Fitting a nanobody to the face of a cystatin domain

How does a binder cover a surface that is part oily and part polar? On our target, a cystatin domain-containing protein, the site spans strands and loops where leucines and isoleucines sit beside lysines and asparagines. Burying hydrocarbon generally pays, but polar groups stripped of water need new partners.

The target sequence: MSLFVGGWSKFRAVEEEDLKVFNEAVGMLKGVDYKPLIVSTQVVAGTNFKFICNATSVTNPPHNYLAEIIVFKPLPCDEHNATITSINIIK

The starting nanobody: QLQLVESGGGLVQAGGSLRLSCTASGSPLLQGWFRQGPGKEREFVASITSTGGRIYYVDSVKGRFTISRDNAKNTLYLQMNSLKSEDTAVYYCAALQLKDPPLQLHWGKGTRVTVSS

Backbone model:
Amino acid sequence: MSLFVGGWSKFRAVEEEDLKVFNEAVGMLKGVDYKPLIVSTQVVAGTNFKFICNATSVTNPPHNYLAEIIVFKPLPCDEHNATITSINIIK
Amino acid sequence: QLQLVESGGGLVQAGGSLRLSCTASGSPLLQGWFRQGPGKEREFVASITSTGGRIYYVDSVKGRFTISRDNAKNTLYLQMNSLKSEDTAVYYCAALQLKDPPLQLHWGKGTRVTVSS
């Protein structure tokens, strides 16, 4: 690790403030309905959020699986929206 | 090392009930049930967190299945009521392993549920 990066926190249940960040980054996605279940955070210049989600594809028939979504929320002073860093299916 | 052992599968008439059990050797934060029907891929059914009480069900089982935990026995349950033929599957207990990226599920061996009409 070449920068000041905190460790990932213990996973905990998603709370309302986490959902705000999640919806900001993930709410515009199409094709899969993600329901965040638990979250871990990491302090950077801002905050990384690692969400573990139930995922339901918008297909017929739908597919249900678990996914990891990493979201970066910049510091409030940066005035930028949270963004998705990665999406991975948990196998 | 996390160990998951399922039991409780069997043959049941449509409209009947079964309770599946999964005994764990650890205390995983997120556990759930998946199932694999004939000719289908394994799919998510329900999950529960150990501490936050968040419970999720896929729409097809909502209102019929109940996931729960008995902390004293370190056992995960799936109470399946009003069973339908489409619920026929091998049911797998699963737990999220938090040790290594990428995150992976740890799986039980599965228990077979057959719903006859």

All structures and binding effects here are computed, not measured. Numbering runs sequentially along each chain, without an antibody scheme. Each trial alters the best nanobody so far, called the template, and its substitutions are dropped unless the variant takes over that role.

Problem: Is Leu96Ala/Leu105Pro an improvement or a regression in predicted binding?

Solution: A large regression, with no reliable bound structure. In the template, Leu96 touches target Ile52 and Ile90, while Leu105 meets target Leu66, Ile90 and Lys91, sharing a backbone hydrogen bond with the last. Alanine removes bulk and proline lacks an amide hydrogen, so either could be responsible.

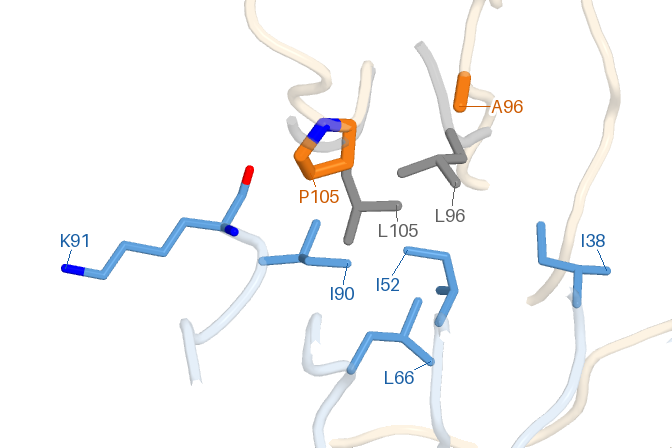
Leu96Ala/Leu105Pro laid onto the earlier pose near target Ile52, Leu66, Ile90 and Lys91, with old side chains gray, new ones orange and target residues blue. In every panel, a dashed line is a polar contact in that particular model; only those that persist from model to model count as bonds in the text.

Problem: Is modelled binding better after Tyr56Thr/Leu103Tyr, or not?

Solution: Not better, but about the same. Position 56 trades target Lys35 and Leu37 for a hydrogen bond to target Asn54. Tyr103 keeps target Ile52, adds Phe11 and Glu68, and hydrogen-bonds to Lys50. Gains and losses may cancel.

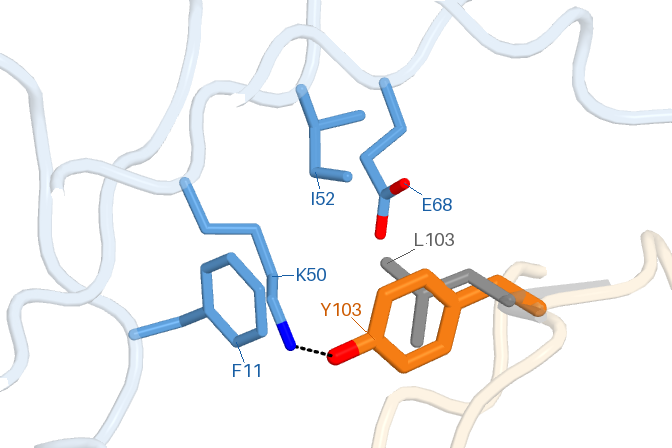
Leu103Tyr beside target Phe11, Lys50, Ile52 and Glu68.

Problem: Can Thr49Leu/Arg54Ser out-bind the template?

Solution: Yes, by a wide predicted margin, and it becomes the template. Leu49 rests against target Ile38, which threonine only grazed. Arg54 lay against target Ala13 and Leu37 and bonded to the Val14 backbone; Ser54 bonds to the target's Leu37 backbone instead. Better hydrophobic cover plausibly helps, though neither substitution can be credited alone.

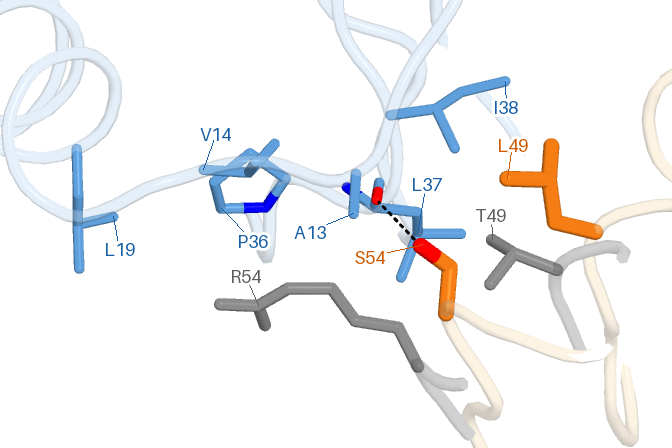
Thr49Leu/Arg54Ser beside target Ala13, Val14, Leu37 and Ile38.

Problem: Does Leu49Glu/Leu103Val compromise recognition of the target?

Solution: Yes, severely in the prediction, which finds no trustworthy binding mode. Leu103 had little contact in this template, whereas Leu49 covered target Ile38. Placing a carboxylate against that hydrocarbon is probably costly, although valine may contribute.

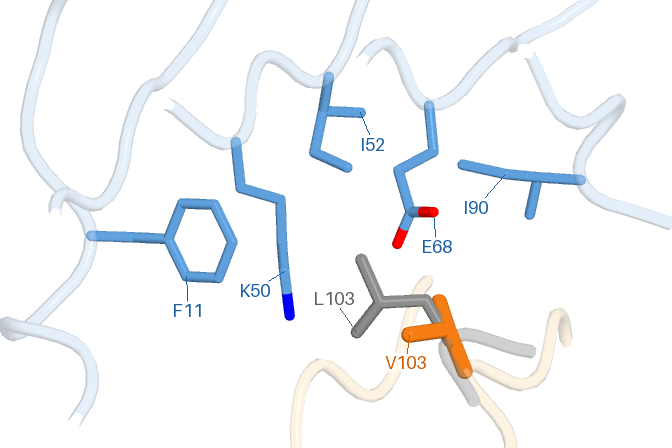
Leu103Val with target Phe11, Ile52, Glu68 and Ile90.

Problem: Is Leu105Ile likely to strengthen binding?

Solution: No, it is predicted to weaken it. Isoleucine retains target Leu66, Ile90 and the Lys91 backbone bond. Elsewhere, binder Leu96 gains target Ile90 and binder Ser54 loses its hydrogen bond. Branching nearer the backbone may fit less well, but the local contacts don't explain the drop.

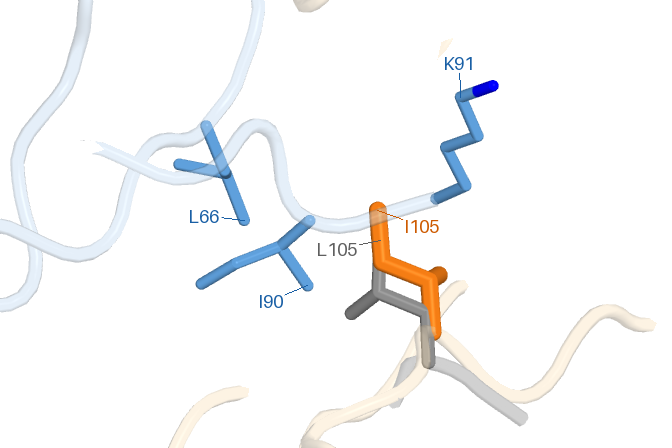
Leu105Ile beside target Leu66, Ile90 and Lys91.

Problem: Would you expect Tyr56Asp/Leu96Val to loosen the nanobody's hold?

Solution: Yes, the modelled hold loosens greatly. Asp56 forms a salt bridge with target Lys35 and keeps a hydrogen bond to Asn54, but gives up Leu37. Val96 no longer reaches target Ile52. The new charge pair apparently cannot repay the lost hydrophobic contact.

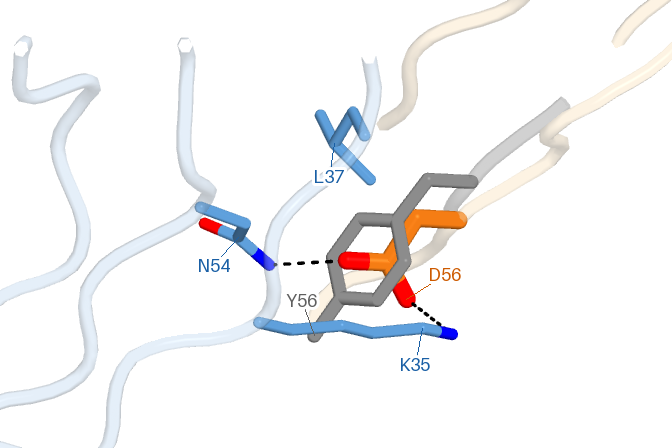
Tyr56Asp beside target Lys35, Leu37 and Asn54.

Problem: Is Leu49Ser/Leu103Ile an improvement or a regression over the template?

Solution: A large regression in predicted binding. Ile103 picks up target Ile90, but little Ser49 hardly reaches target Ile38. Uncovering that isoleucine is a plausible cause.

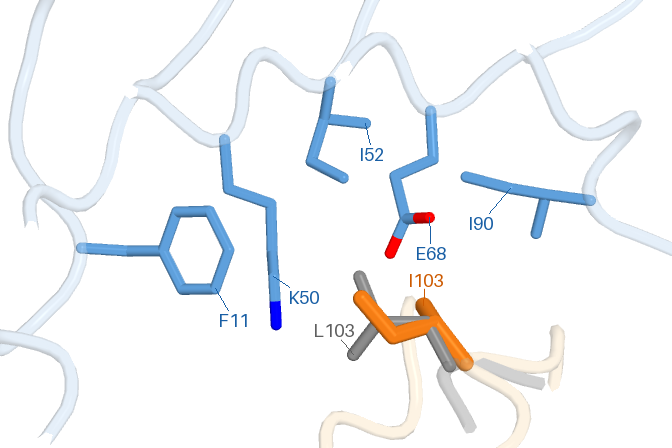
Leu103Ile with target Phe11, Ile52, Glu68 and Ile90.

Problem: Is binding better after Leu29Asp, or not?

Solution: Better, the prediction says, and this becomes the template. Aspartate touches target Phe11 just as leucine did. Binder Phe44 gains target Leu37 and binder Leu96 gains target Ile90, while the binder's Ser54 loses its hydrogen bond. The benefit may come from a small shift across the interface.

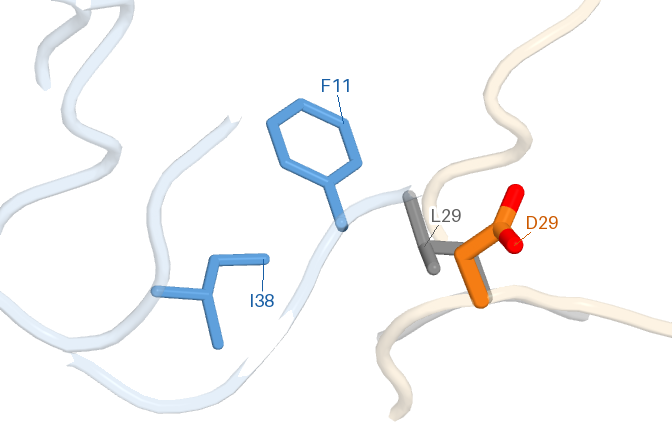
Leu29Asp beside target Phe11 and Ile38.

Problem: Can Asp29Tyr/Leu105Ile out-bind the template?

Solution: No, it is predicted to fall far short. Tyr29 adds target Ile38 and a hydrogen bond to the Phe11 backbone. Ile105 keeps its backbone bond to target Lys91 but stops leaning on that residue, and binder Phe44 and Leu49 both shed contacts. Leu105Ile already hurt alone, so tyrosine's role is uncertain.

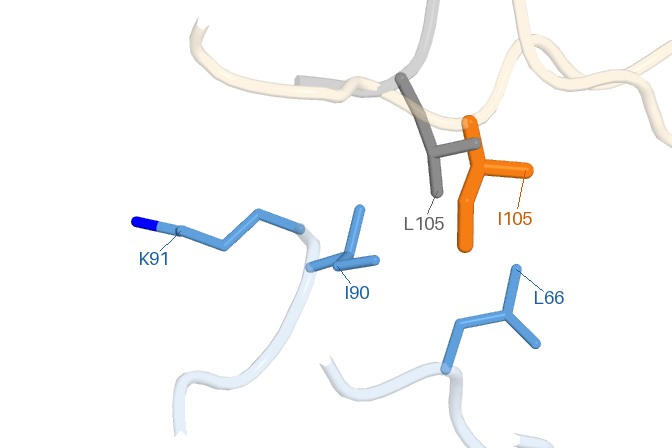
Leu105Ile with target Leu66, Ile90 and Lys91.

Problem: Does Ser54Leu compromise recognition of the target?

Solution: Yes, modelled recognition suffers badly. Leucine settles against target Ala13 and Ile38, which serine only skimmed. Yet binder Leu30, Phe44 and Leu49 lose target Ile38, Leu37 and Arg12 respectively, suggesting that it fits at their expense.

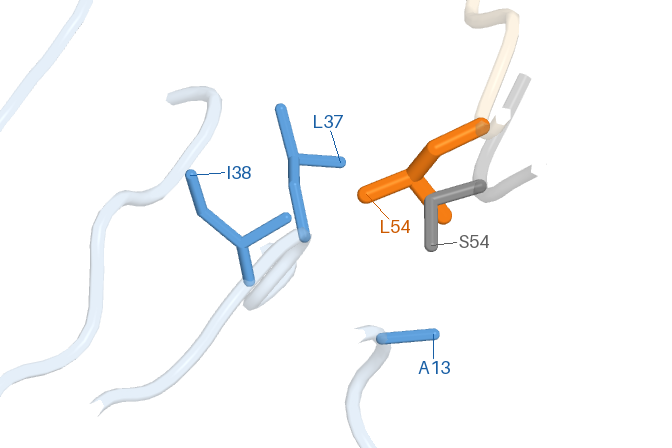
Ser54Leu beside target Ala13, Leu37 and Ile38.

Problem: Is Leu49Thr/Leu103Val likely to strengthen binding?

Solution: No, predicted binding is much weaker. Thr49 loses target Arg12 and nearly all contact with Ile38. Val103 keeps target Ile90 but loses Ile52 and Glu68. Both side chains seem too short here.

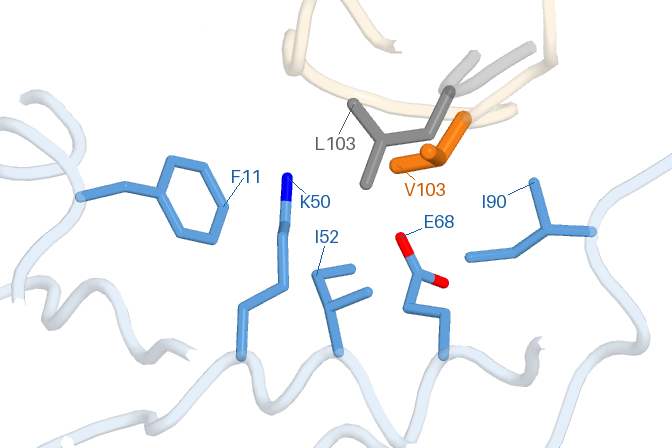
Leu103Val near target Ile52, Glu68 and Ile90.

Problem: Would you expect Leu98Ile/Leu105Phe to loosen the nanobody's hold?

Solution: No, the computed hold is essentially unchanged. Ile98 adds target Trp8 and Lys50 while staying on Phe11, and Phe105 preserves leucine's contacts and backbone bond. Touching more residues brings no evident net gain.

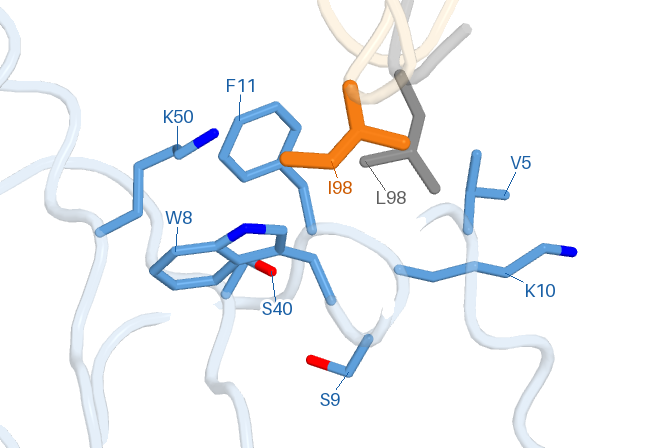
Leu98Ile beside target Trp8, Phe11 and Lys50.

Problem: In terms of binding, is Leu30Val/Gln104Met an improvement or a regression?

Solution: A large predicted regression. Val30 retreats from target Ile38, while position 104 remains on the fringe of target Ile90 and Lys91. Binder Phe44 and Leu49 lose contacts, and binder Tyr56 loses its hydrogen bond. Shortening residue 30 could explain this, but methionine cannot be cleared.

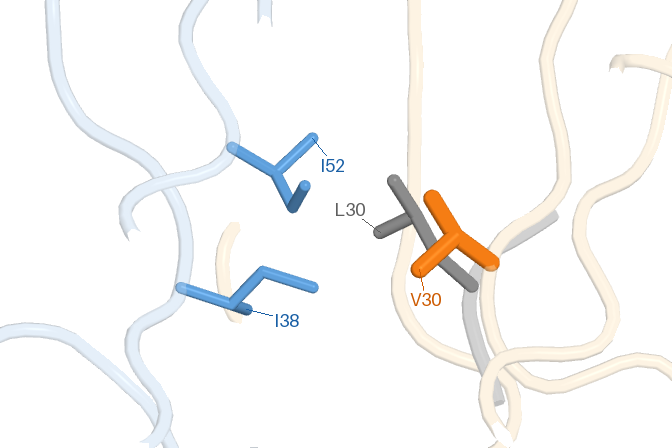
Leu30Val beside target Ile38 and Ile52.

Problem: Is binding better after Leu30Phe/Ser50Val, or not?

Solution: Better in the model, yes, and the pair joins the template. Phe30 keeps target Ile38 with a larger side chain, and position 50 has no consistent target contact before or after. Binder Leu98 now reaches Ile38 too, and binder Ser54 regains its bond to the target's Leu37 backbone. The ring may improve the fit, or valine may help indirectly.

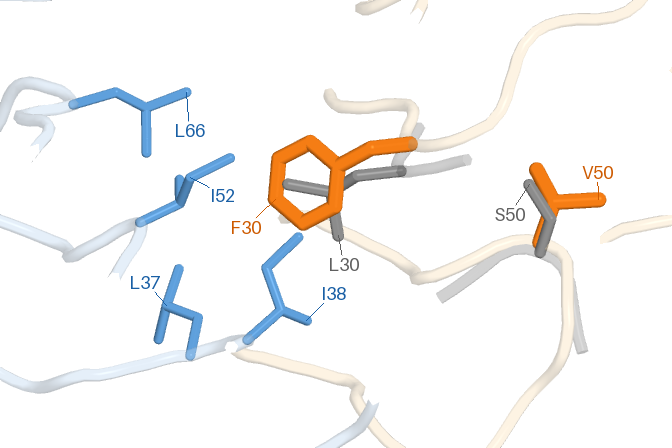
Leu30Phe/Ser50Val with target Leu37, Ile38, Ile52 and Leu66.

Problem: Can Leu49Tyr/Leu103Val out-bind the template?

Solution: No, its predicted binding falls short. Tyr49 keeps target Arg12 and Ile38 and adds a bond to the Phe11 backbone, while Val103 retains target Ile52 and Ile90. However, binder Ser54 loses target Ala13 and Leu37, and binder Phe44 also loses Leu37. The ring may nudge the interface apart.

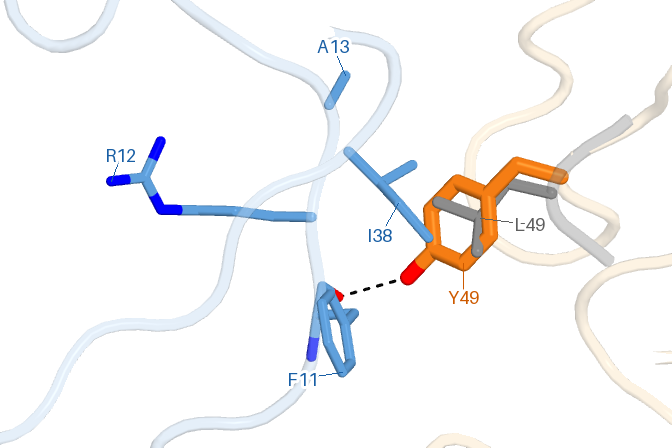
Leu49Tyr beside target Phe11, Arg12 and Ile38.

Problem: Does Gln104Ile compromise recognition of the target?

Solution: Yes, predicted recognition drops sharply. Neither side chain does more than brush the target near Lys91, so direct contacts don't explain it. Despite some new contacts elsewhere, binder Phe44, Val58 and Leu103 lose target Tyr65, Asn64 and Ile52 respectively. Perhaps isoleucine alters the binder loop's shape.

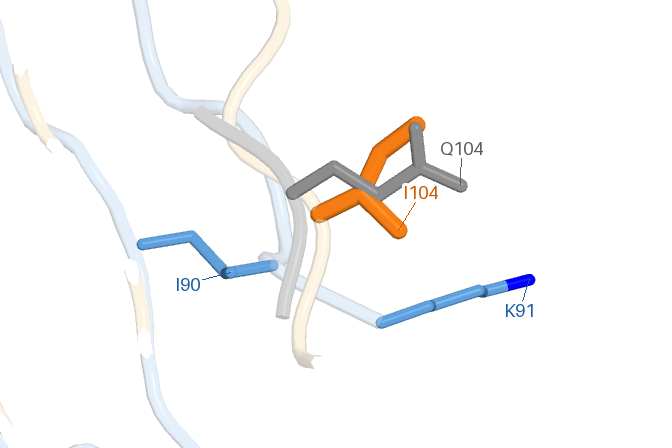
Gln104Ile beside target Ile90 and Lys91.

Problem: Is Ser54Ile likely to strengthen binding?

Solution: No, it is predicted to be roughly neutral. Ile54 keeps target Ala13 and exchanges the Leu37 backbone bond for contact with Ile38. Leucine fared much worse here on an earlier template, so shape or surroundings probably matter more than size.

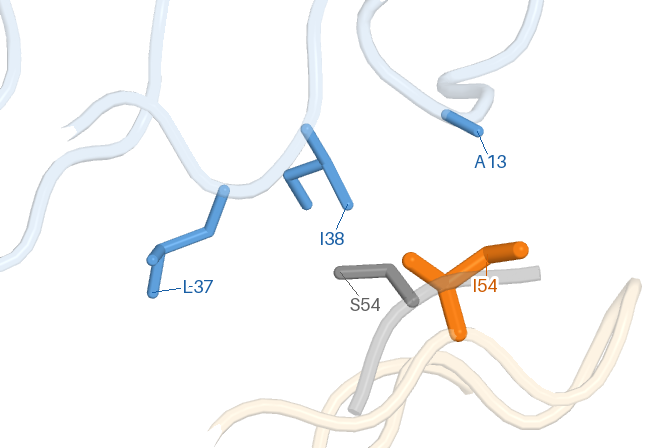
Ser54Ile beside target Ala13, Leu37 and Ile38.

The best design overall carries Leu29Asp/Leu30Phe/Thr49Leu/Ser50Val/Arg54Ser. It is predicted to bind far better than the starting nanobody, with a confidently modelled interface.

Its sequence: QLQLVESGGGLVQAGGSLRLSCTASGSPDFQGWFRQGPGKEREFVASILVTGGSIYYVDSVKGRFTISRDNAKNTLYLQMNSLKSEDTAVYYCAALQLKDPPLQLHWGKGTRVTVSS

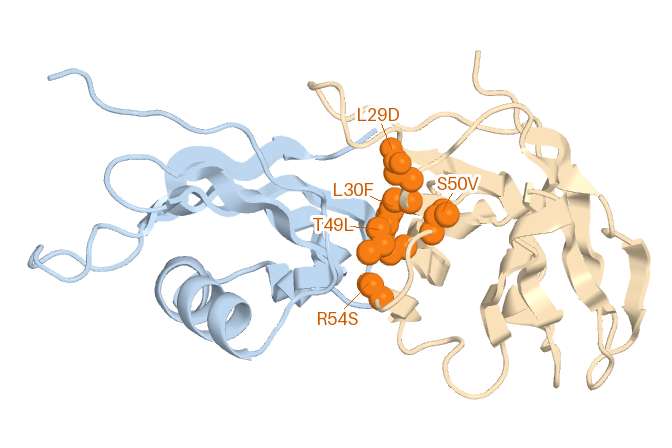
The final complex, with the target pale blue, the binder pale orange and the substituted side chains as orange spheres.

What does this target want? The predictions favor hydrophobic cover around its Ile38, supplied by binder Phe30, Leu49 and Leu98. Binder Leu96, Leu103 and Leu105 together cover target Ile52, Leu66 and Ile90, while binder Phe34 and Phe44 add rings against Leu66. Hydrogen bonds link binder Phe44, Ser54 and Leu105 to the target backbone at Asn64, Leu37 and Lys91, and binder Tyr56 to target Asn54.

On the binder, the predictions favor aspartate over leucine at 29, serine or isoleucine at 54, and glutamine at 104. Leucine suits 105, with phenylalanine tolerated alongside Leu98Ile. They argue against Ser54Leu, Gln104Ile and Leu105Ile, each tested alone. Replacing Leu49 or shortening residues 30, 96 or 103 also looks unfavorable, though that evidence comes from paired substitutions. Above all, they favor preserving the overall hydrophobic fit over trading it for an extra hydrogen bond or salt bridge.